Side-chain substitutions in an antibody Fv against a Lactococcus DUF806 family protein

The target is a DUF806 family protein from Lactococcus: MEFNDYAHFLKFIDTLPIKDIVFGVKPTIEKDTLYLSLQRTKNVGSDDFSMTVGYWINLVLSVDAVDSIAVKKLSVELQNGMNYQNWDETTKLYVYSGLVYIPVGGDVDLWTE

The starting Fv, with VH and VL each numbered sequentially, is: VH: EVKLLESGPGLVAPSESLSITCTISGFSLTNNHVSWIRQPPGKGLEWLGVIWANGGTYFNSLFKSRLSITRDNSKSQVFLEMDSLQTDDTAMYYCAKLSNAKGKNYWGQGTSVTVSS VL: EIVMTQSPKFMSTSIGDRVNITCKATQNPFMTVTWYQQKPGQSPQALIFLASRRITGVPARFTGSGSGTDFTLTINNVKSEDLADYFCLQHSSNPDTFGSGTKLEIK

Predicted complex (target, then binder):
């Protein structure tokens, strides 16, 4: 699945059986909470400035079961899926991570193919 | 039921230190973040910093050199300490459990701190 | 750090009017924007989270919009109980930052 903008991505996230969404560089510690952070921007340049055209967003989700419905849905629907990272002994949770590209708003039919 | 309650000295002399205690109930400090915010009289809100569930902290750079946030998990208390107070540090001080995306925000009632001269 | 530039600072309005309060972010906060209402002598109370989602119990006349760097709180059909200070907050990037606030008064 590809997303037209961040708002469309949030509507997809609403379909997940998760407790909450947290955006920003913060400790990833709560069960069933999707942690999002900016990895990098995609930019196009000119002589005097750079224009951002999209965002690469990191996803982290910690769950107490390896067969999590939220992880499975993210793995199927995201183009790059979700990957198991580790068991966190402090939180007693399985940690999954992924990466998604979100263009800067508007319809972006040029890359939905 | 989630509650936060601030307790502070009320009046502080210039150049002295401030210590405020936030007592919480209805949630665990090891699973939640607690933020500190202040509001000078008639002015806007200033975010001071946070203590995360793992015990790590992050401070607003404007206050970082004189600000400390610690906690006692067994007493369900978070502590704000600020050094070298001046009259422009007069404000209402709040602790808060600022929500994630589900929108539940819990603020204490605030404690008034006046830096007298 | 993301700076939230809020306007107007002060608004005088009549009961029944429509009010718009804006916050512009210096960087995209990824809709991680909360709108607060603060009545005199009270702690702030959240109205809108994730830029556009009403908190349970908030009247439908309060709406939030925006998805990039420009965010708006709209109060339709202003009522006397809406007299308050209003603030935006971004909490996508540390430090959390508030807009400077808007004082809403009735003529």
């Amino acid at each position: 699945m590809e997303f037209n903008d961040y708002a469309h991505f949030l509507k997809f996230i609403d379909t997940l059986p998760i407790k909450d969404i947290v955006f920003g560089v913060k400790p990833t510690i709560e069960k069933d909470t999707l942690y999002l952070s900016l990895q990098r921007t995609k930019n196009v340049g000119s002589d005097d400035f750079s224009m951002t055209v999209g965002y690469w967003i990191n996803l982290v989700l910690s769950v107490d079961a390896v067969d999590s419905i939220a992880v499975k849905k993210l793995s199927v629907e995201l183009q790059n899926g979700m990957n198991y990272q580790n068991w966190d002994e402090t939180t007693k949770l399985y940690v999954y991570s992924g990466l998604v590209y979100i263009p800067v708003g508007g319809d972006v039919d040029l890359w939905t193919e | 039921e989630v509650k936060l309650l601030e307790s502070g000295p009320g009046l502080v002399a210039p150049s002295e230190s401030l210590s405020i205690t936030c007592t919480i109930s209805g949630f665990s400090l090891t699973n939640n973040h607690v933020s500190w915010i202040r509001q000078p009289p008639g002015k806007g809100l200033e975010w001071l910093g946070v203590i995360w569930a793992n015990g790590g902290t992050y401070f607003n750079s404007l206050f970082k050199s004189r600000l400390s946030i610690t906690r006692d998990n067994s007493k369900s208390q978070v502590f704000l300490e600020m050094d070298s107070l001046q009259t422009d540090d007069t404000a209402m001080y709040y602790c808060a459990k600022l929500s994630n995306a589900k929108g539940k925000n819990y603020w204490g009632q605030g404690t008034s701190v006046t830096v007298s001269s | 750090e993301i700076v939230m530039t809020q306007s107007p600072k002060f608004m005088s309005t009549s009961i029944g009017d429509r009010v718009n309060i804006t916050c512009k972010a210096t960087q995209n906060p990824f809709m991680t924007v909360t709108w607060y209402q603060q009545k005199p002598g009270q702690s702030p109370q959240a109205l809108i989270f994730l830029a556009s989602r009403r908190i349970t119990g908030v009247p439908a006349r309060f709406t939030g919009s925006g998805s990039g760097t420009d965010f708006t709180l709209t109060i339709n059909n202003v009522k006397s109980e809406d007299l308050a200070d209003y603030f935006c907050l971004q909490h996508s990037s540390n430090p959390d930052t508030f807009g400077s606030g808007t004082k809403l008064e009735i003529k």

Every structure and every effect on binding described here comes from computation, not from experiment.

Variant VL R53N is predicted to be strongly affinity-lowering. In the parent sequence, Arg53 of CDR-L2 forms a salt bridge with target Asp14. The shorter, neutral asparagine hydrogen-bonds to target Lys11 instead, and the pose shifts, rearranging contacts in both chains. The new bonds apparently cannot replace the charge pair.

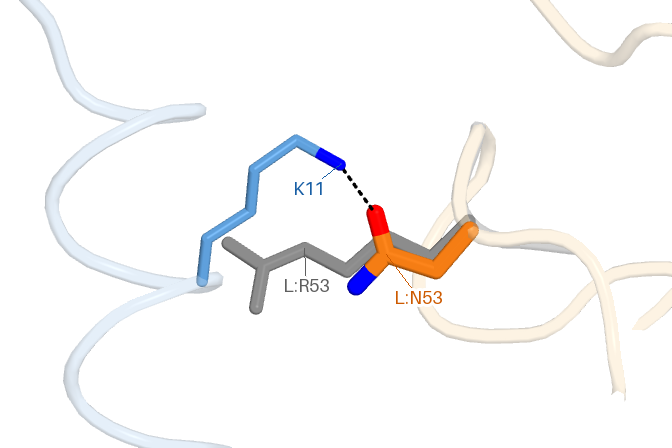
VL R53N near target Lys11, with the old binder laid onto the new pose, the old side chain gray, the new one orange and the target residue blue. Only one of the repeated predictions is pictured each time, with dashes for its possible hydrogen bonds; the text follows the consensus of the predictions, so the two can differ.

My read on VL F30L is a probable large loss in predicted affinity. Phe30 of CDR-L1 nestles among target Tyr6, Phe23, Leu38, Tyr55 and Ile57. With leucine, no reliable binding pose emerges, suggesting that this nonpolar patch needs more than a smaller hydrophobic side chain offers.

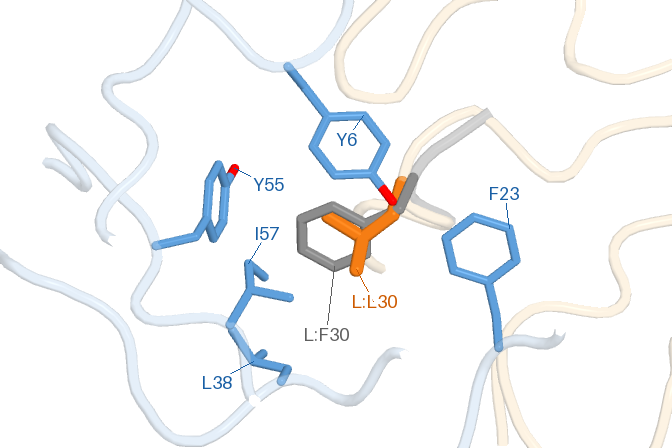
VL F30L with target Tyr6, Phe23, Leu38, Tyr55 and Ile57.

The prediction for VH N32Q is affinity-neutral. Asn32 of CDR-H1 only grazes target Glu30, while glutamine, one methylene longer, reaches it with a hydrogen bond. That bond may merely replace one with water. The parent sequence is unchanged.

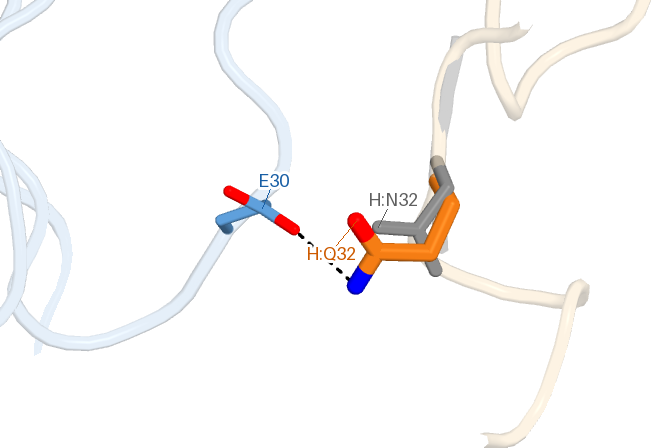
VH N32Q with target Glu30.

Under the VL N94G variant, interaction with the target is expected to be disfavoured. Asn94 of CDR-L3 brushes target Val25 and Lys26, and glycine keeps no consistent contact. Such faint contacts hardly explain the loss; added loop flexibility may contribute.

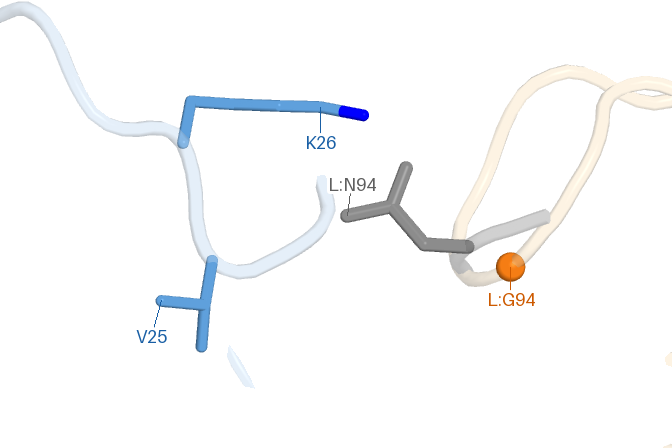
VL N94G with target Val25 and Lys26.

Variant VH A101G is predicted to be affinity-enhancing. Ala101 of CDR-H3 makes a backbone hydrogen bond to target Asp20, whereas glycine only skims target Asp20 and Ile21. However, neighbouring VH Lys102 gains a salt bridge with target Asp14, so glycine may let the loop place that lysine better. A101G joins the parent sequence.

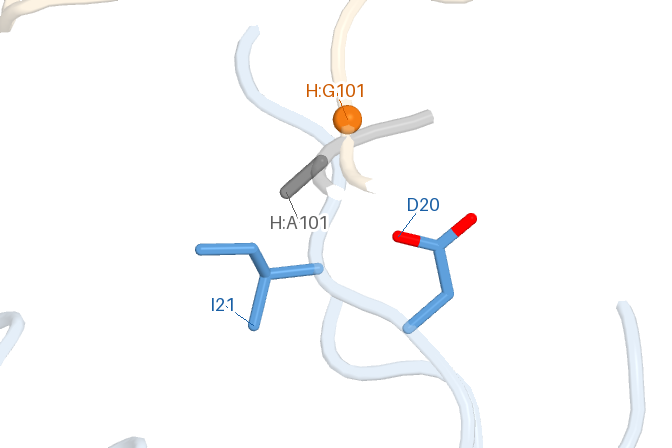
VH A101G with target Asp20 and Ile21.

For VL F30Y, I expect a large loss in affinity. Tyrosine keeps the ring's contacts with target Tyr6, Phe23, Leu38 and Tyr55 but loses Ile57. VL Asn28 also stops packing against target Tyr55, although VH Ser99 gains a hydrogen bond to target Asp20. The added hydroxyl probably fits poorly in this hydrophobic patch.

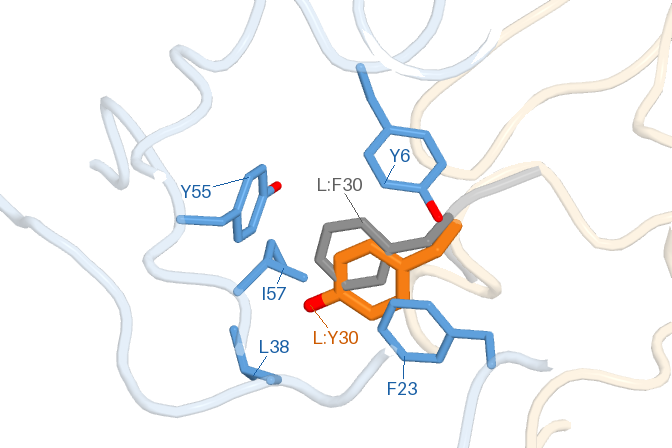
VL F30Y with target Tyr6, Phe23, Leu38, Tyr55 and Ile57.

The prediction for VL M31Y is sharply affinity-reducing. Met31 of CDR-L1 lies against the helical target residues Tyr6, Ala7 and Leu10. Tyrosine trades target Ala7 for Trp111, and the pose moves. CDR-H3 gains hydrogen bonds, but VH Lys102 loses its salt bridge and VL Asn28 its packing on target Tyr55. A rigid ring seems too bulky where flexible methionine fits.

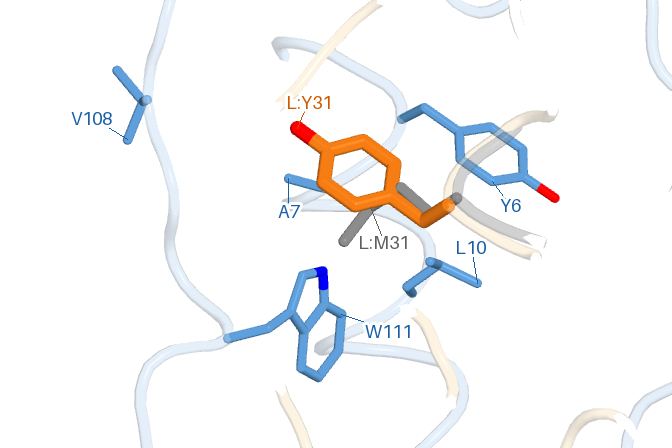
VL M31Y with target Tyr6, Ala7, Leu10, Val108 and Trp111.

Under the VL F30N variant, binding is expected to be strongly disfavoured. A small polar amide replaces the ring that sits in the target's hydrophobic patch, and the complex can no longer be modelled with confidence. Asparagine presumably offers too little nonpolar surface.

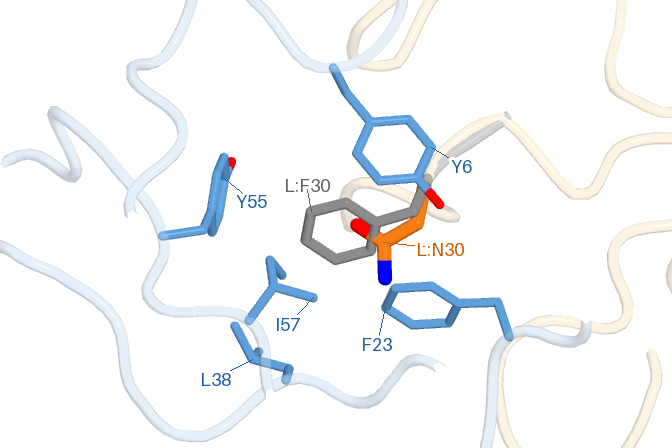
VL F30N laid onto the parent's pose, with target Tyr6, Phe23, Leu38, Tyr55 and Ile57.

Variant VL F30W is computed to be strongly affinity-lowering. Tryptophan still meets target Tyr6, Phe23, Tyr55 and Ile57, but not Leu38. VL Asn28 loses its hold on target Tyr55 and VH Lys102 its salt bridge, while CDR-H3 gains hydrogen bonds to target Asp20. Aromaticity alone appears insufficient, as the larger ring seems to disturb the surrounding fit.

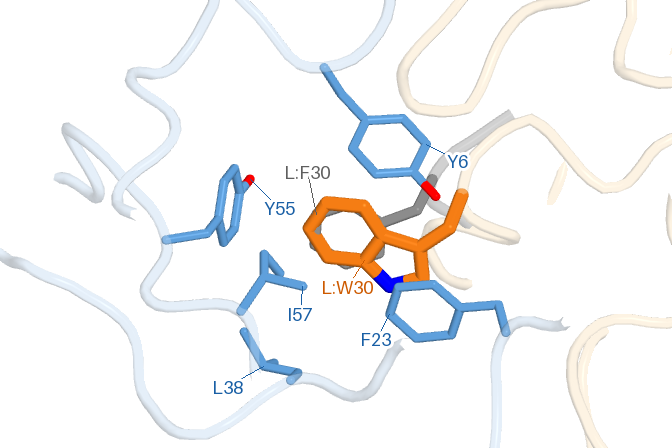
VL F30W with target Tyr6, Phe23, Leu38, Tyr55 and Ile57.

My read on VL F30L, now in the parent sequence carrying VH A101G, is again a large loss in predicted affinity. The well-packed phenylalanine gives way to a leucine with no dependable pose, so the CDR-H3 substitution does not appear to ease reliance on the ring.

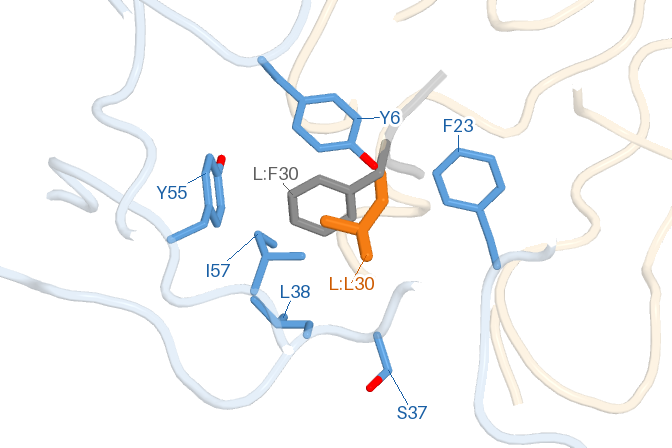
VL F30L with target Tyr6, Phe23, Ser37, Leu38, Tyr55 and Ile57.

The prediction for VL M31N is affinity-reducing. Asparagine retains methionine's contact with target Tyr6 but gives up Ala7 and Leu10. Taken with the tyrosine variant, this suggests that the helix surface suits a long, pliable, nonpolar side chain.

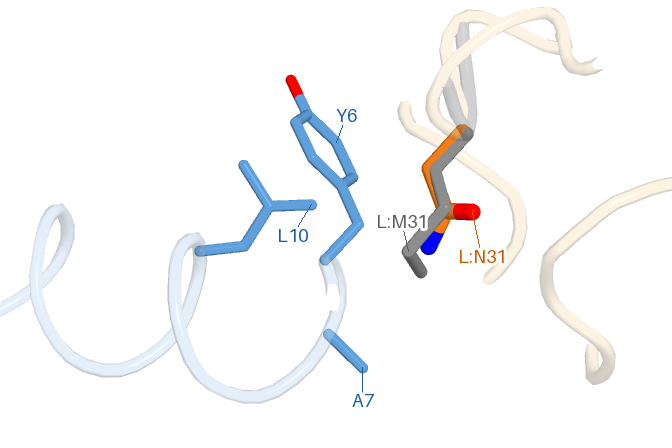
VL M31N with target Tyr6, Ala7 and Leu10.

Under the VH N100Q variant, interaction with the target is expected to be favoured. Asn100 of CDR-H3 hydrogen-bonds to the backbone of target Phe23. Glutamine instead rests against target Val22 and hydrogen-bonds to target Lys26. Its extra methylene plausibly adds packing while the amide still finds a partner. N100Q joins A101G in the parent sequence.

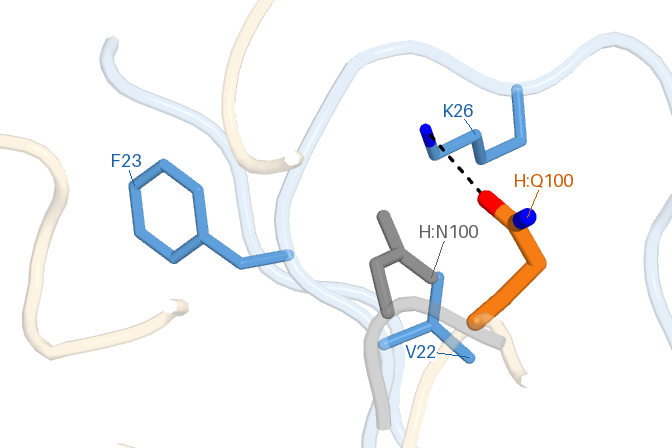
VH N100Q with target Val22, Phe23 and Lys26.

Variant VL F30S is predicted to be strongly affinity-lowering. Phenylalanine spans the target's hydrophobic patch, whereas serine leaves the Fv's placement uncertain. It is probably both too small and too polar to stand in for the ring.

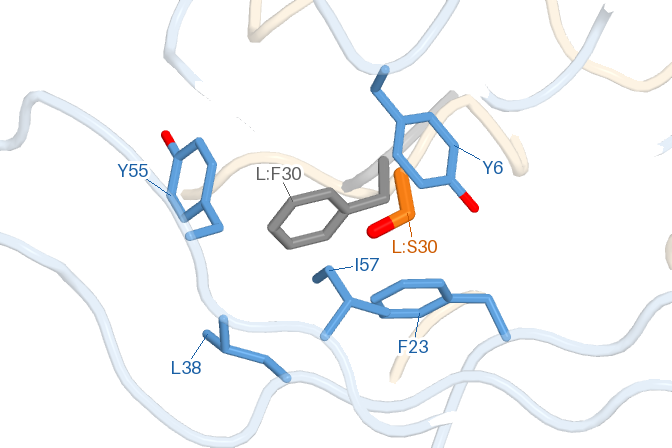
VL F30S laid onto the parent's pose, with target Tyr6, Phe23, Leu38, Tyr55 and Ile57.

For VL F30L, retried on the parent sequence carrying VH A101G+N100Q, I again expect a large loss in affinity. No trustworthy pose replaces the phenylalanine's packing. Even together, the CDR-H3 substitutions do not seem to compensate.

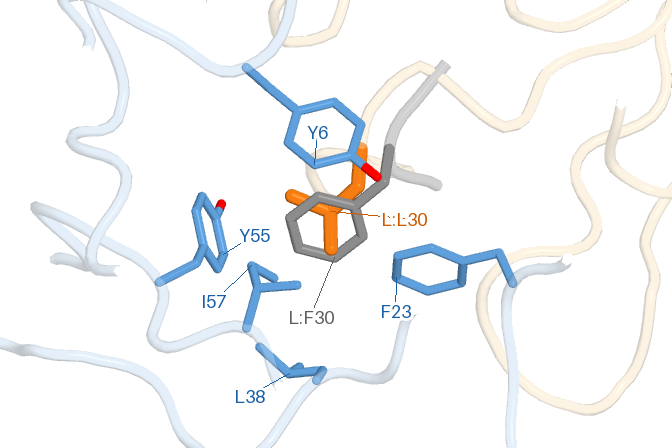
VL F30L with target Tyr6, Phe23, Leu38, Tyr55 and Ile57.

The prediction for VL S92G is affinity-neutral. Ser92 of CDR-L3 sits against target Phe23, while glycine makes only glancing contact with target Phe23 and Gly24. Gains elsewhere may offset this: VH Gln100 packs against target Lys26, VL His91 makes a backbone hydrogen bond to that lysine, and VL Asn94 bonds to the backbone of target Val25. The parent sequence keeps serine.

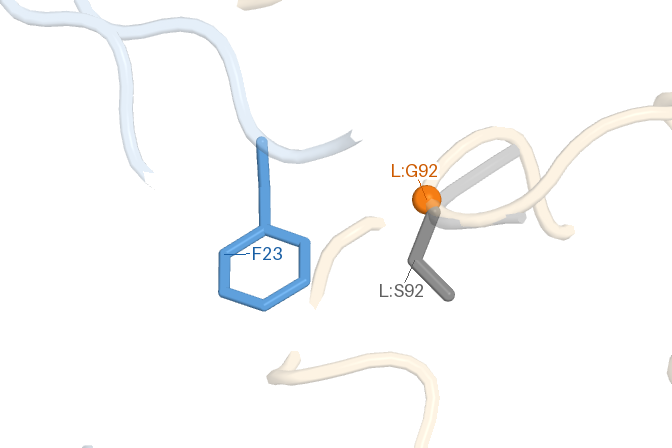
VL S92G with target Phe23.

Under the VL S92M variant, binding is expected to be disfavoured. Methionine, like serine, contacts target Phe23, but VH Gln100 loses its hydrogen bond to target Lys26, and VH Lys102 loses both its salt bridge with target Asp14 and its packing against target Ile21. VH Gly103 gains a backbone hydrogen bond to target Asp20, apparently too little in return. Extra bulk here may indirectly unsettle CDR-H3.

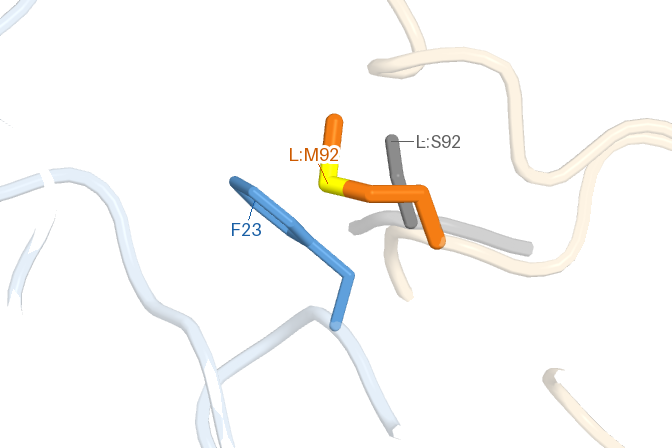
VL S92M with target Phe23.

The best design overall carries VH A101G+N100Q, has a confidently modelled interface and is predicted to bind better than the starting Fv: VH: EVKLLESGPGLVAPSESLSITCTISGFSLTNNHVSWIRQPPGKGLEWLGVIWANGGTYFNSLFKSRLSITRDNSKSQVFLEMDSLQTDDTAMYYCAKLSQGKGKNYWGQGTSVTVSS VL: EIVMTQSPKFMSTSIGDRVNITCKATQNPFMTVTWYQQKPGQSPQALIFLASRRITGVPARFTGSGSGTDFTLTINNVKSEDLADYFCLQHSSNPDTFGSGTKLEIK

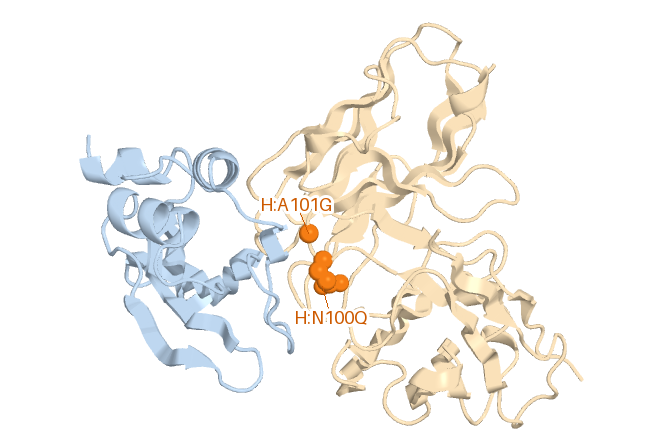
The whole final complex, with the target pale blue, the binder pale orange and the substituted residues of VH A101G+N100Q as orange spheres.

For this target, the predictions favour a closely fitted hydrophobic anchor in CDR-L1. VL position 30 needs phenylalanine against target Tyr6, Phe23, Leu38, Tyr55 and Ile57, since every replacement tried, whether smaller, larger or more polar, fares far worse. Beside it, flexible, nonpolar VL Met31 covers target Tyr6, Ala7 and Leu10. Target Asp14 calls for positive charge, supplied by VL Arg53 and VH Lys102.

The predicted gains come from CDR-H3, where VH Gly101 appears to help position Lys102 and VH Gln100 reaches target Val22 and Lys26. The predictions argue against giving up the VL Arg53 salt bridge, placing tyrosine or asparagine at VL 31, adding methionine's bulk at VL 92, or using glycine at VL 94. An extra hydrogen bond, as at VH 32, is not in itself enough to raise predicted affinity.